Student: What is the target?

Tutor: It is YajD, a putative HNH nuclease from Bacillales, possibly just one domain of it. The site combines helix and loop surfaces, with lysines beside hydrophobic side chains.

Student: The target sequence is: MNFYKLKIWKNKRVKVLKRDSYECQECKRYGRNRTATTVHHCNPLETHPQWRLESWNLLSLCTTCHDKMHDRNNNVLTTLGEYWRERVTKVSPLPRNISTKQQRTEEEDLFQ

The starting binder, a nanobody numbered sequentially along its chain, is: EVQLVESGGGLVQAGGSLRLSCVASGINIEDHGMAWYRQPPGNERDWVATIADDDTTYADSVKGRFTVSRDNAKNTLYLQMNSLEPEDTATYYCWDYEDEIWGQGTLVTVSS

Structure prediction before any mutation:
Amino acid sequence: MNFYKLKIWKNKRVKVLKRDSYECQECKRYGRNRTATTVHHCNPLETHPQWRLESWNLLSLCTTCHDKMHDRNNNVLTTLGEYWRERVTKVSPLPRNISTKQQRTEEEDLFQ
Amino acid sequence: EVQLVESGGGLVQAGGSLRLSCVASGINIEDHGMAWYRQPPGNERDWVATIADDDTTYADSVKGRFTVSRDNAKNTLYLQMNSLEPEDTATYYCWDYEDEIWGQGTLVTVSS
């Protein structure tokens, strides 16, 4: 039942790392080359289970940058984590799914 | 070429049951994460269910009523829908997370 032990997740992780040339995408944003060691769910697994296997929702990061995505004291995303969440959601090839009124209203106004 | 073809939709009375099929070609469905989505008339596509390996997850609105499954020998994804409600009226699509491709959809109409 552990998602991260699924064969399909392990395969997706490798595909995402290859997509990102095994480079941390946050370090790359600042012109730095660091090896990615983890694949991050920009929209977290627990709040958006429907997107856990979506390549657009997955981001290759080094350990340091991955740690910057999470506020572990409050179990929420940091400002940097929210930056990436918003960025990947806007370029998603999927139609926006309605999970909350606030999310739907913002995205629906753009597409109406 | 990867293709997904949904079938099994139709008109059904509230409280009834229906089983949808999604036949895949060009891939081995066993090796892919697959999902069902639905698009109610005039609305965006909403996530319904996901299957990856033997793990299944469901939207809250369908938990306990819908079951996603697959038959690897037939390369077919299924959605068993029980206790149907008028709010389940939608075009149902299968989705392949790996290839990022939709089927053509199959219409389900639930009459009161």
């Amino acid at each position: 039942m552990n998602f991260y032990k699924l064969k399909i997740w392990k395969n997706k992780r490798v595909k995402v790392l290859k997509r990102d040339s095994y480079e941390c995408q946050e370090c790359k944003r600042y012109g730095r080359n660091r090896t990615a060691t983890t694949v991050h769910h920009c929209n977290p697994l627990e709040t958006h289970p429907q997107w856990r296997l979506e390549s657009w929702n997955l981001l290759s990061l080094c350990t340091t940058c991955h740690d910057k995505m999470h506020d572990r004291n409050n179990n929420v995303l940091t400002t940097l984590g929210e930056y990436w969440r918003e960025r990947v959601t806007k370029v998603s090839p999927l139609p926006r799914n309605i999970s909350t009124k606030q999310q739907r209203t913002e995205e629906e106004d753009l597409f109406q | 070429e990867v293709q997904l073809v949904e079938s099994g939709g139709g008109l059904v009375q509230a409280g009834g049951s229906l089983r949808l099929s999604c036949v895949a070609s060009g891939i081995n469905i066993e090796d892919h994460g697959m999902a069902w989505y639905r698009q109610p008339p005039g609305n965006e596509r909403d996530w319904v269910a996901t299957i990856a390996d033997d793990d299944t997850t469901y939207a809250d609105s369908v938990k306990g009523r819908f079951t996603v499954s697959r038959d690897n020998a037939k390369n077919t994804l299924y959605l068993q829908m029980n206790s149907l409600e008028p709010e389940d009226t939608a075009t149902y699509y299968c989705w392949d997370y790996e290839d990022e491709i939709w089927g053509q959809g199959t219409l389900v109409t639930v009459s009161s």

How do they meet?

Tutor: The binder's CDR2 lies against target L6, K7, I8 and R52, and its CDR3 against target K12, K15, L53 and E54. Framework residues reach target Q50, L94 and P95. All structures and binding effects here are computed, not measured, and may be mistaken. Each variant is built on and compared with the template, the best design so far.

Student: How does G33->P in the binder's CDR1 look for binding?

Tutor: Very poor; predicted binding deteriorates sharply. G33 only grazes target I8 and L53, and with proline no reliable pose emerges. Proline restricts the backbone, which this template may not accommodate.

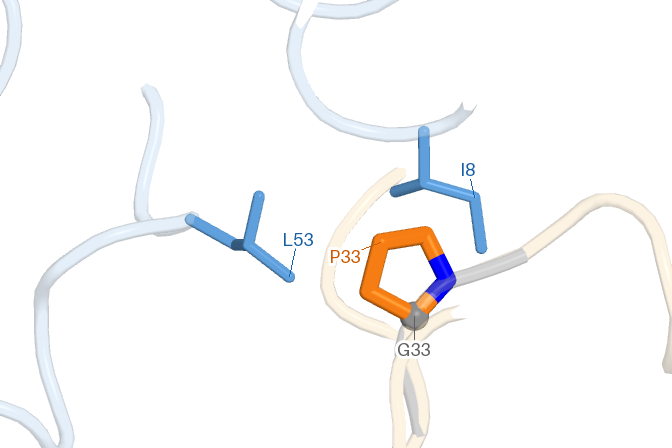
G33->P near target I8 and L53, overlaid on the template's pose, with the old side chain gray, the new one orange and target residues blue. In every panel, a dashed line is a polar contact in that particular model; the discussion ignores those that don't recur across predictions.

Student: Does the variant with T57->D in CDR2 and W95->L in CDR3 show enhanced affinity over the template?

Tutor: No, predicted affinity is greatly diminished. T57 rests against target R52, while W95 packs and hydrogen-bonds with target E54. The variant has no dependable pose. Leucine cannot donate tryptophan's hydrogen bond, but the blame cannot be assigned to either substitution alone.

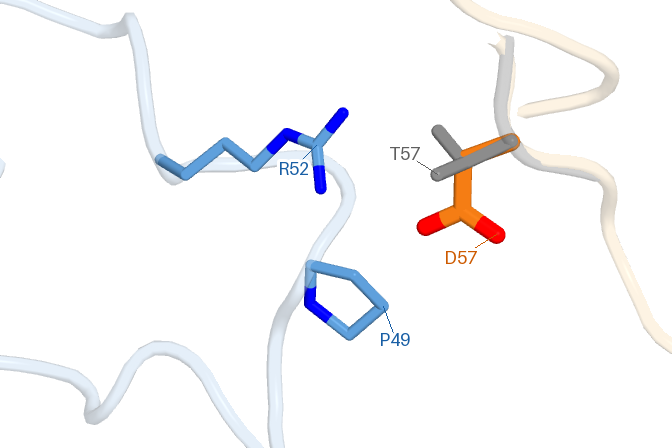
T57->D with target P49 and R52, overlaid on the template's pose.

Student: Is the CDR3 variant Y97->S a poorer binder than the template?

Tutor: No, it is predicted to bind better, and becomes the template. Y97 lies against target L53 and E54 and hydrogen-bonds to target K12 and the Q50 backbone. Serine hardly reaches the target, but framework Y37 gains contact with target L94. Perhaps removing the ring lets the rest of the binder settle more comfortably.

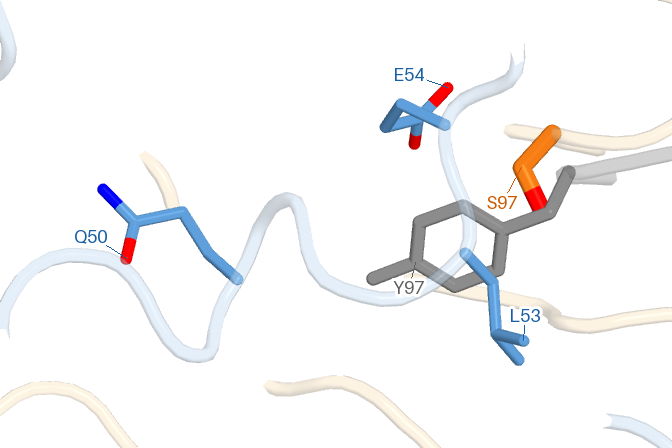
Y97->S with target Q50, L53 and E54.

Student: Is binding better after A52->L in CDR2, or not?

Tutor: Not better. It is predicted to be worse. Alanine sits against target I8. Leucine reaches target K7 too, but the pose shifts, binder D53 loses its hydrogen bond to the K7 backbone, and binder E98 stops packing against target K15. The space seems too tight for leucine.

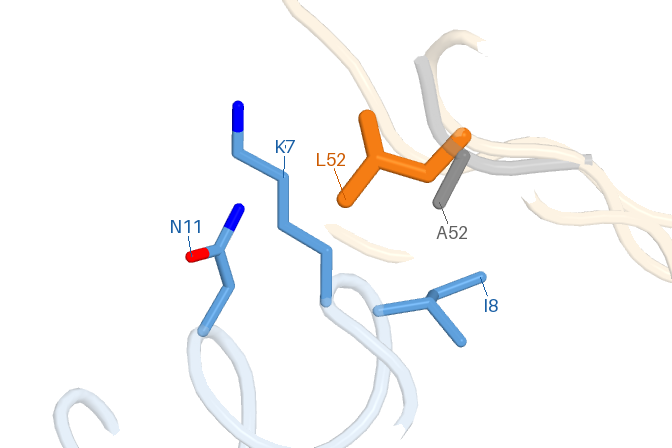
A52->L with target K7, I8 and N11, the old binder overlaid on the new pose.

Student: Does G33->K together with T50->L in CDR2 help or hurt?

Tutor: It hurts badly in the prediction, leaving no credible pose. In the template, G33 brushes target I8 and L53, and T50 brushes target Q50 and R52. Larger side chains may crowd this area, though either substitution could be responsible.

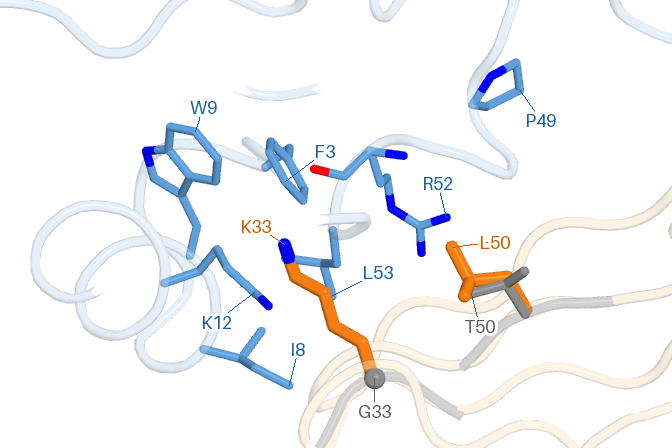
G33->K and T50->L overlaid on the template's pose, with target F3, I8, W9, K12, P49, R52 and L53.

Student: What verdict would you give E100->N in CDR3?

Tutor: Strongly unfavourable; predicted binding drops steeply, with no reliable pose. E100 only skims target S55, W56 and P93, so its contacts do not explain the loss. Its charge or its influence on the loop's shape might matter.

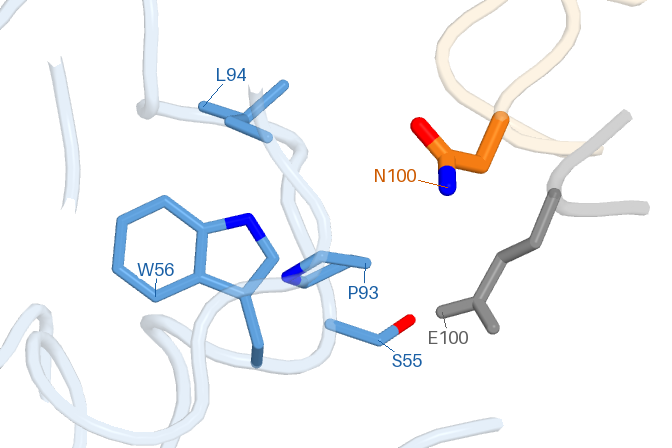
E100->N with target S55, W56, P93 and L94.

Student: How does T57->I with E98->D in CDR3 look?

Tutor: Promising: predicted binding improves, and both enter the template. Isoleucine gives up threonine's hydrogen bond to target R52, but packs against that residue as well as target P49. Aspartate keeps glutamate's salt bridges to target K12 and K15, though not its packing on K15. Binder A52 also loses contact with target I8. A hydrophobic side chain plausibly suits proline and arginine's aliphatic stem, but neither substitution can take the credit alone.

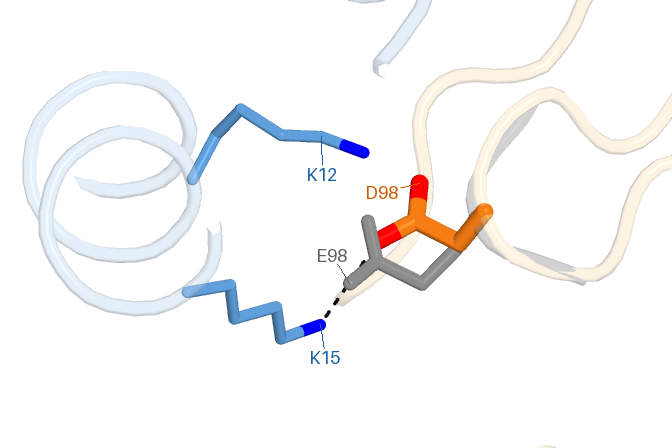
E98->D with target K12 and K15.

Student: Does restoring tyrosine with S97->Y enhance affinity over this template?

Tutor: No, expected affinity is diminished. Tyrosine again packs against target L53 and E54 and bonds to the target's Q50 backbone, and some contacts appear elsewhere. However, binder Y37 loses target L94 and P95, and binder W95 loses target P93. That supports the idea that bulk here costs packing along the target's P93 to P95 loop.

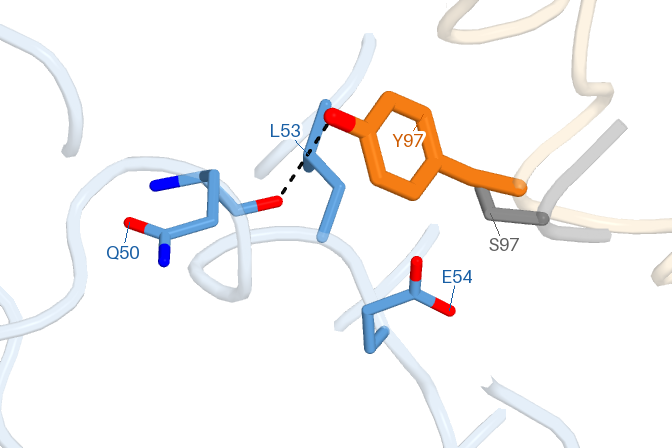
S97->Y with target Q50, L53 and E54.

Student: Is G33->P, made on the current template, a poorer binder?

Tutor: No, this time it is a better binder by prediction, and proline is carried forward. It packs against target I8 and L53, which glycine hardly reaches. Binder A52 regains target I8, D53 packs against target K7, and S97 hydrogen-bonds to target E54.

The ring seems to fill a small hydrophobic gap. The template now differs at 57, 97 and 98, so proline's value depends on context, though which difference matters is unresolved.

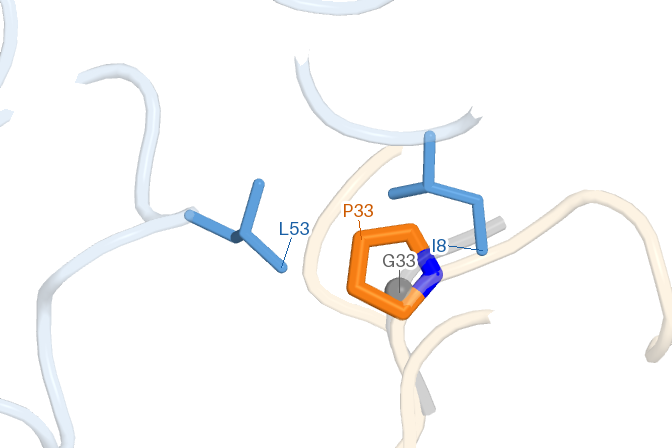
G33->P with target I8 and L53.

Student: Is binding better after A52->Q, or not?

Tutor: No, it is modelled as far worse. Glutamine trades alanine's contact with target I8 for packing on target R52 and L53 and a hydrogen bond to R52. Meanwhile binder D53 loses its packing on target L6 and K7, and binder D55 loses L6. As with leucine, a larger residue appears to unsettle its neighbours.

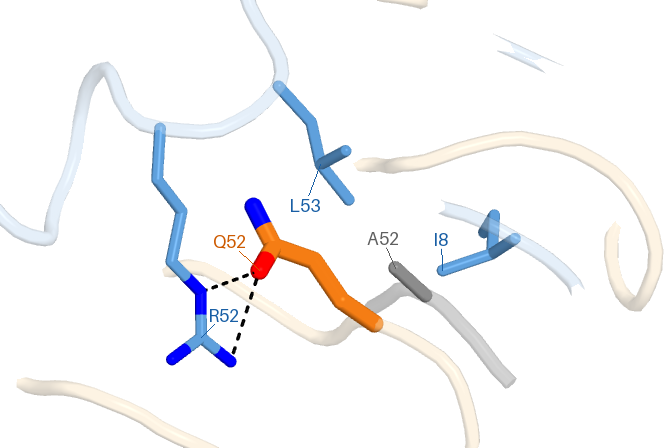
A52->Q with target I8, R52 and L53.

Student: Does A59->L in CDR2 help or hurt?

Tutor: Neither; predicted binding is about the same, so the template keeps alanine. Neither side chain holds a lasting contact with the target, which probably explains the tolerance.

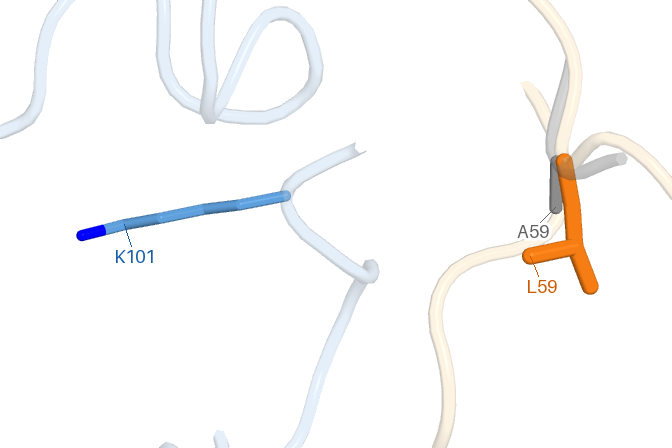
A59->L with target K101.

Student: What is your verdict on P33->A?

Tutor: Unfavourable; computed binding goes down. Alanine keeps proline's contact with target L53 but loses target I8. Binder D53 also stops packing on target L6 and K7, and D98 loses its salt bridge to target K15. A methyl group seems too small to span the gap, and proline's rigidity may matter too.

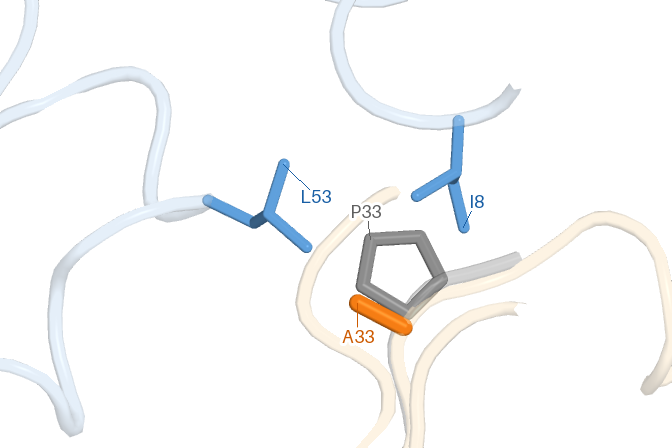
P33->A with target I8 and L53.

Student: How does D31->N in CDR1 look for binding?

Tutor: Poor; modelled binding deteriorates. Both residues merely graze target I8, yet binder D53 loses its packing on target L6 and K7 and its bond to the K7 backbone. The effect looks indirect, perhaps from removing a negative charge near a lysine-rich helix.

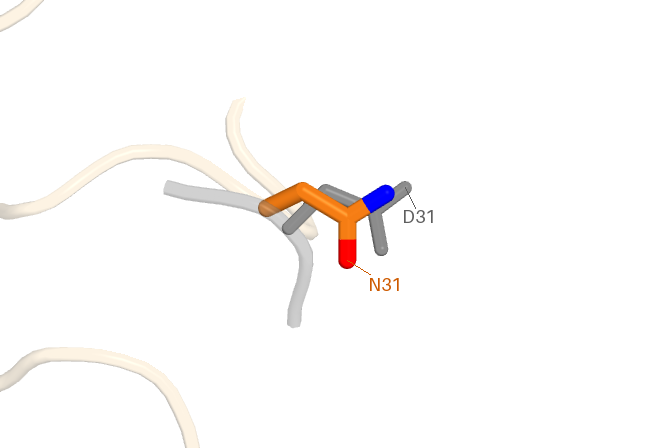
D31->N, with no target residue close enough to be drawn.

Student: Does D53->V in CDR2 show enhanced affinity?

Tutor: No, predicted affinity is much diminished. Aspartate nestles against target L6, K7 and I8 and hydrogen-bonds to the backbone of K7 and I8. Valine's side chain cannot accept those bonds, and it keeps no stable contact with the target.

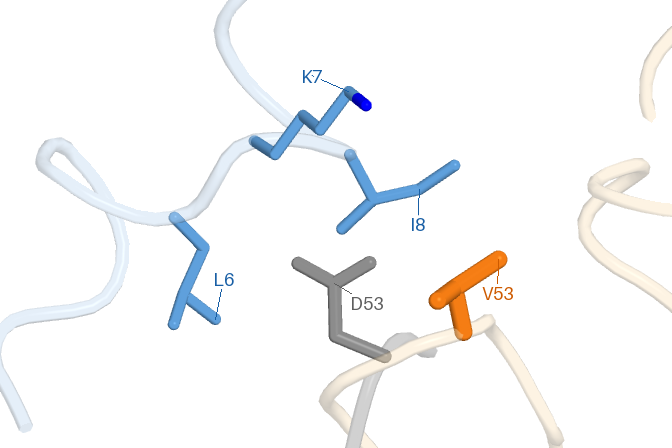
D53->V with target L6, K7 and I8.

Student: Is the D53->I variant a poorer binder than the template?

Tutor: No, it is predicted to be roughly equivalent, and D53 stays. Isoleucine also gives up aspartate's bonds, only brushing target K7, I8 and N11. But the pose shifts, and neighbouring binder D54 steps in, packing on target L6 and K7 and bonding to the K7 backbone. The target seems to favor an aspartate here, from either position. Why valine gets no such rescue is unclear.

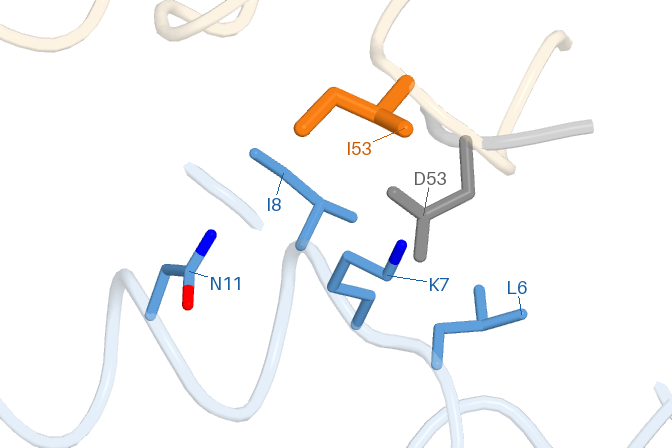
D53->I with target L6, K7, I8 and N11.

Student: Is binding better after S97->K, or not?

Tutor: It is expected to be far worse. Serine simply hydrogen-bonds to target E54. Lysine forms a salt bridge with E54, packs against it and target L53, and makes hydrogen bonds with target K12, Q50 and S55. Yet binder D53 loses its packing on target L6 and K7 and its bond to the K7 backbone. As with tyrosine, a large residue apparently gains local contacts at the expense of the wider fit.

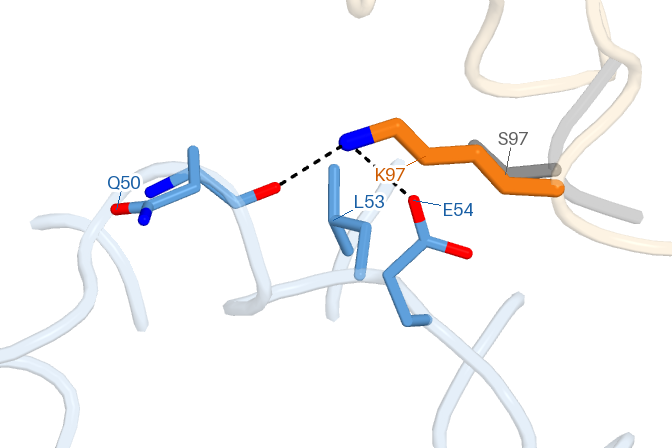
S97->K with target Q50, L53 and E54.

Student: Does E100->F help or hurt?

Tutor: It hurts severely, according to the prediction. Phenylalanine packs on target P93, which glutamate only skims, and binder S97 gains a bond to the target's L53 backbone, but binder W95 loses P93. That exchange hardly explains so large a drop. Asparagine and phenylalanine both remove the negative charge, a possible common cause.

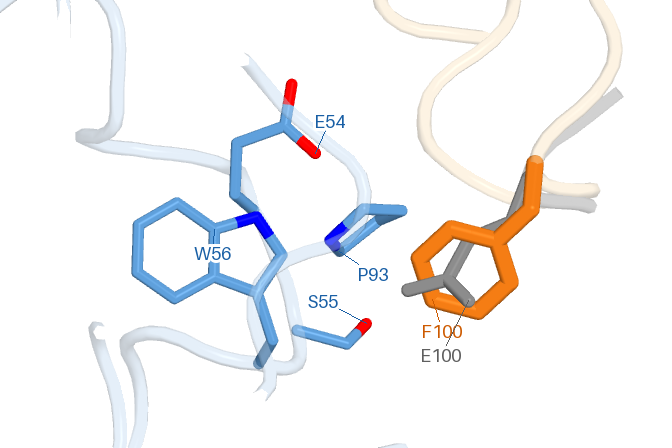
E100->F with target E54, S55, W56 and P93.

Student: Which design comes out best overall?

Tutor: The one carrying G33->P, T57->I, Y97->S and E98->D. It is predicted to bind far better than the starting design, with a confidently modelled interface.

Its sequence is: EVQLVESGGGLVQAGGSLRLSCVASGINIEDHPMAWYRQPPGNERDWVATIADDDTIYADSVKGRFTVSRDNAKNTLYLQMNSLEPEDTATYYCWDSDDEIWGQGTLVTVSS

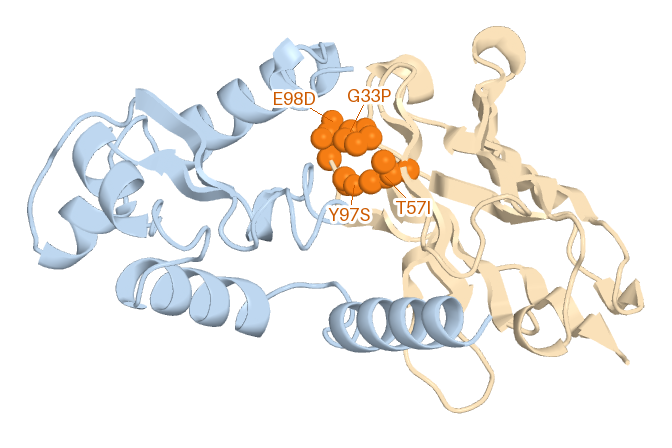
The whole final complex, with the target pale blue, the binder pale orange and the side chains that differ from the start as orange spheres.

Student: So what does this target want from a binder?

Tutor: The predictions favor an aspartate at binder position 53, bonding to the target's K7 and I8 backbone, with small A52 beside it. They favor proline at 33 against target I8 and L53, at least alongside the other retained substitutions. At 97 they favor a small polar serine facing target E54.

The favored design also places acidic D98 against target K12 and K15, and hydrophobic I57 against target P49 and R52, though those substitutions are only assessed together. Binder D55 pairs with target R52, W95 meets target E54, and the aromatic Y37, W95 and W102 cover the target's P93 to P95 loop.

The predictions argue against bulk at 52 or 97, and against removing the acids at 31 or 100, even though those two hardly touch the target. They favor side chains that leave the whole interface seated over those that only add contacts of their own.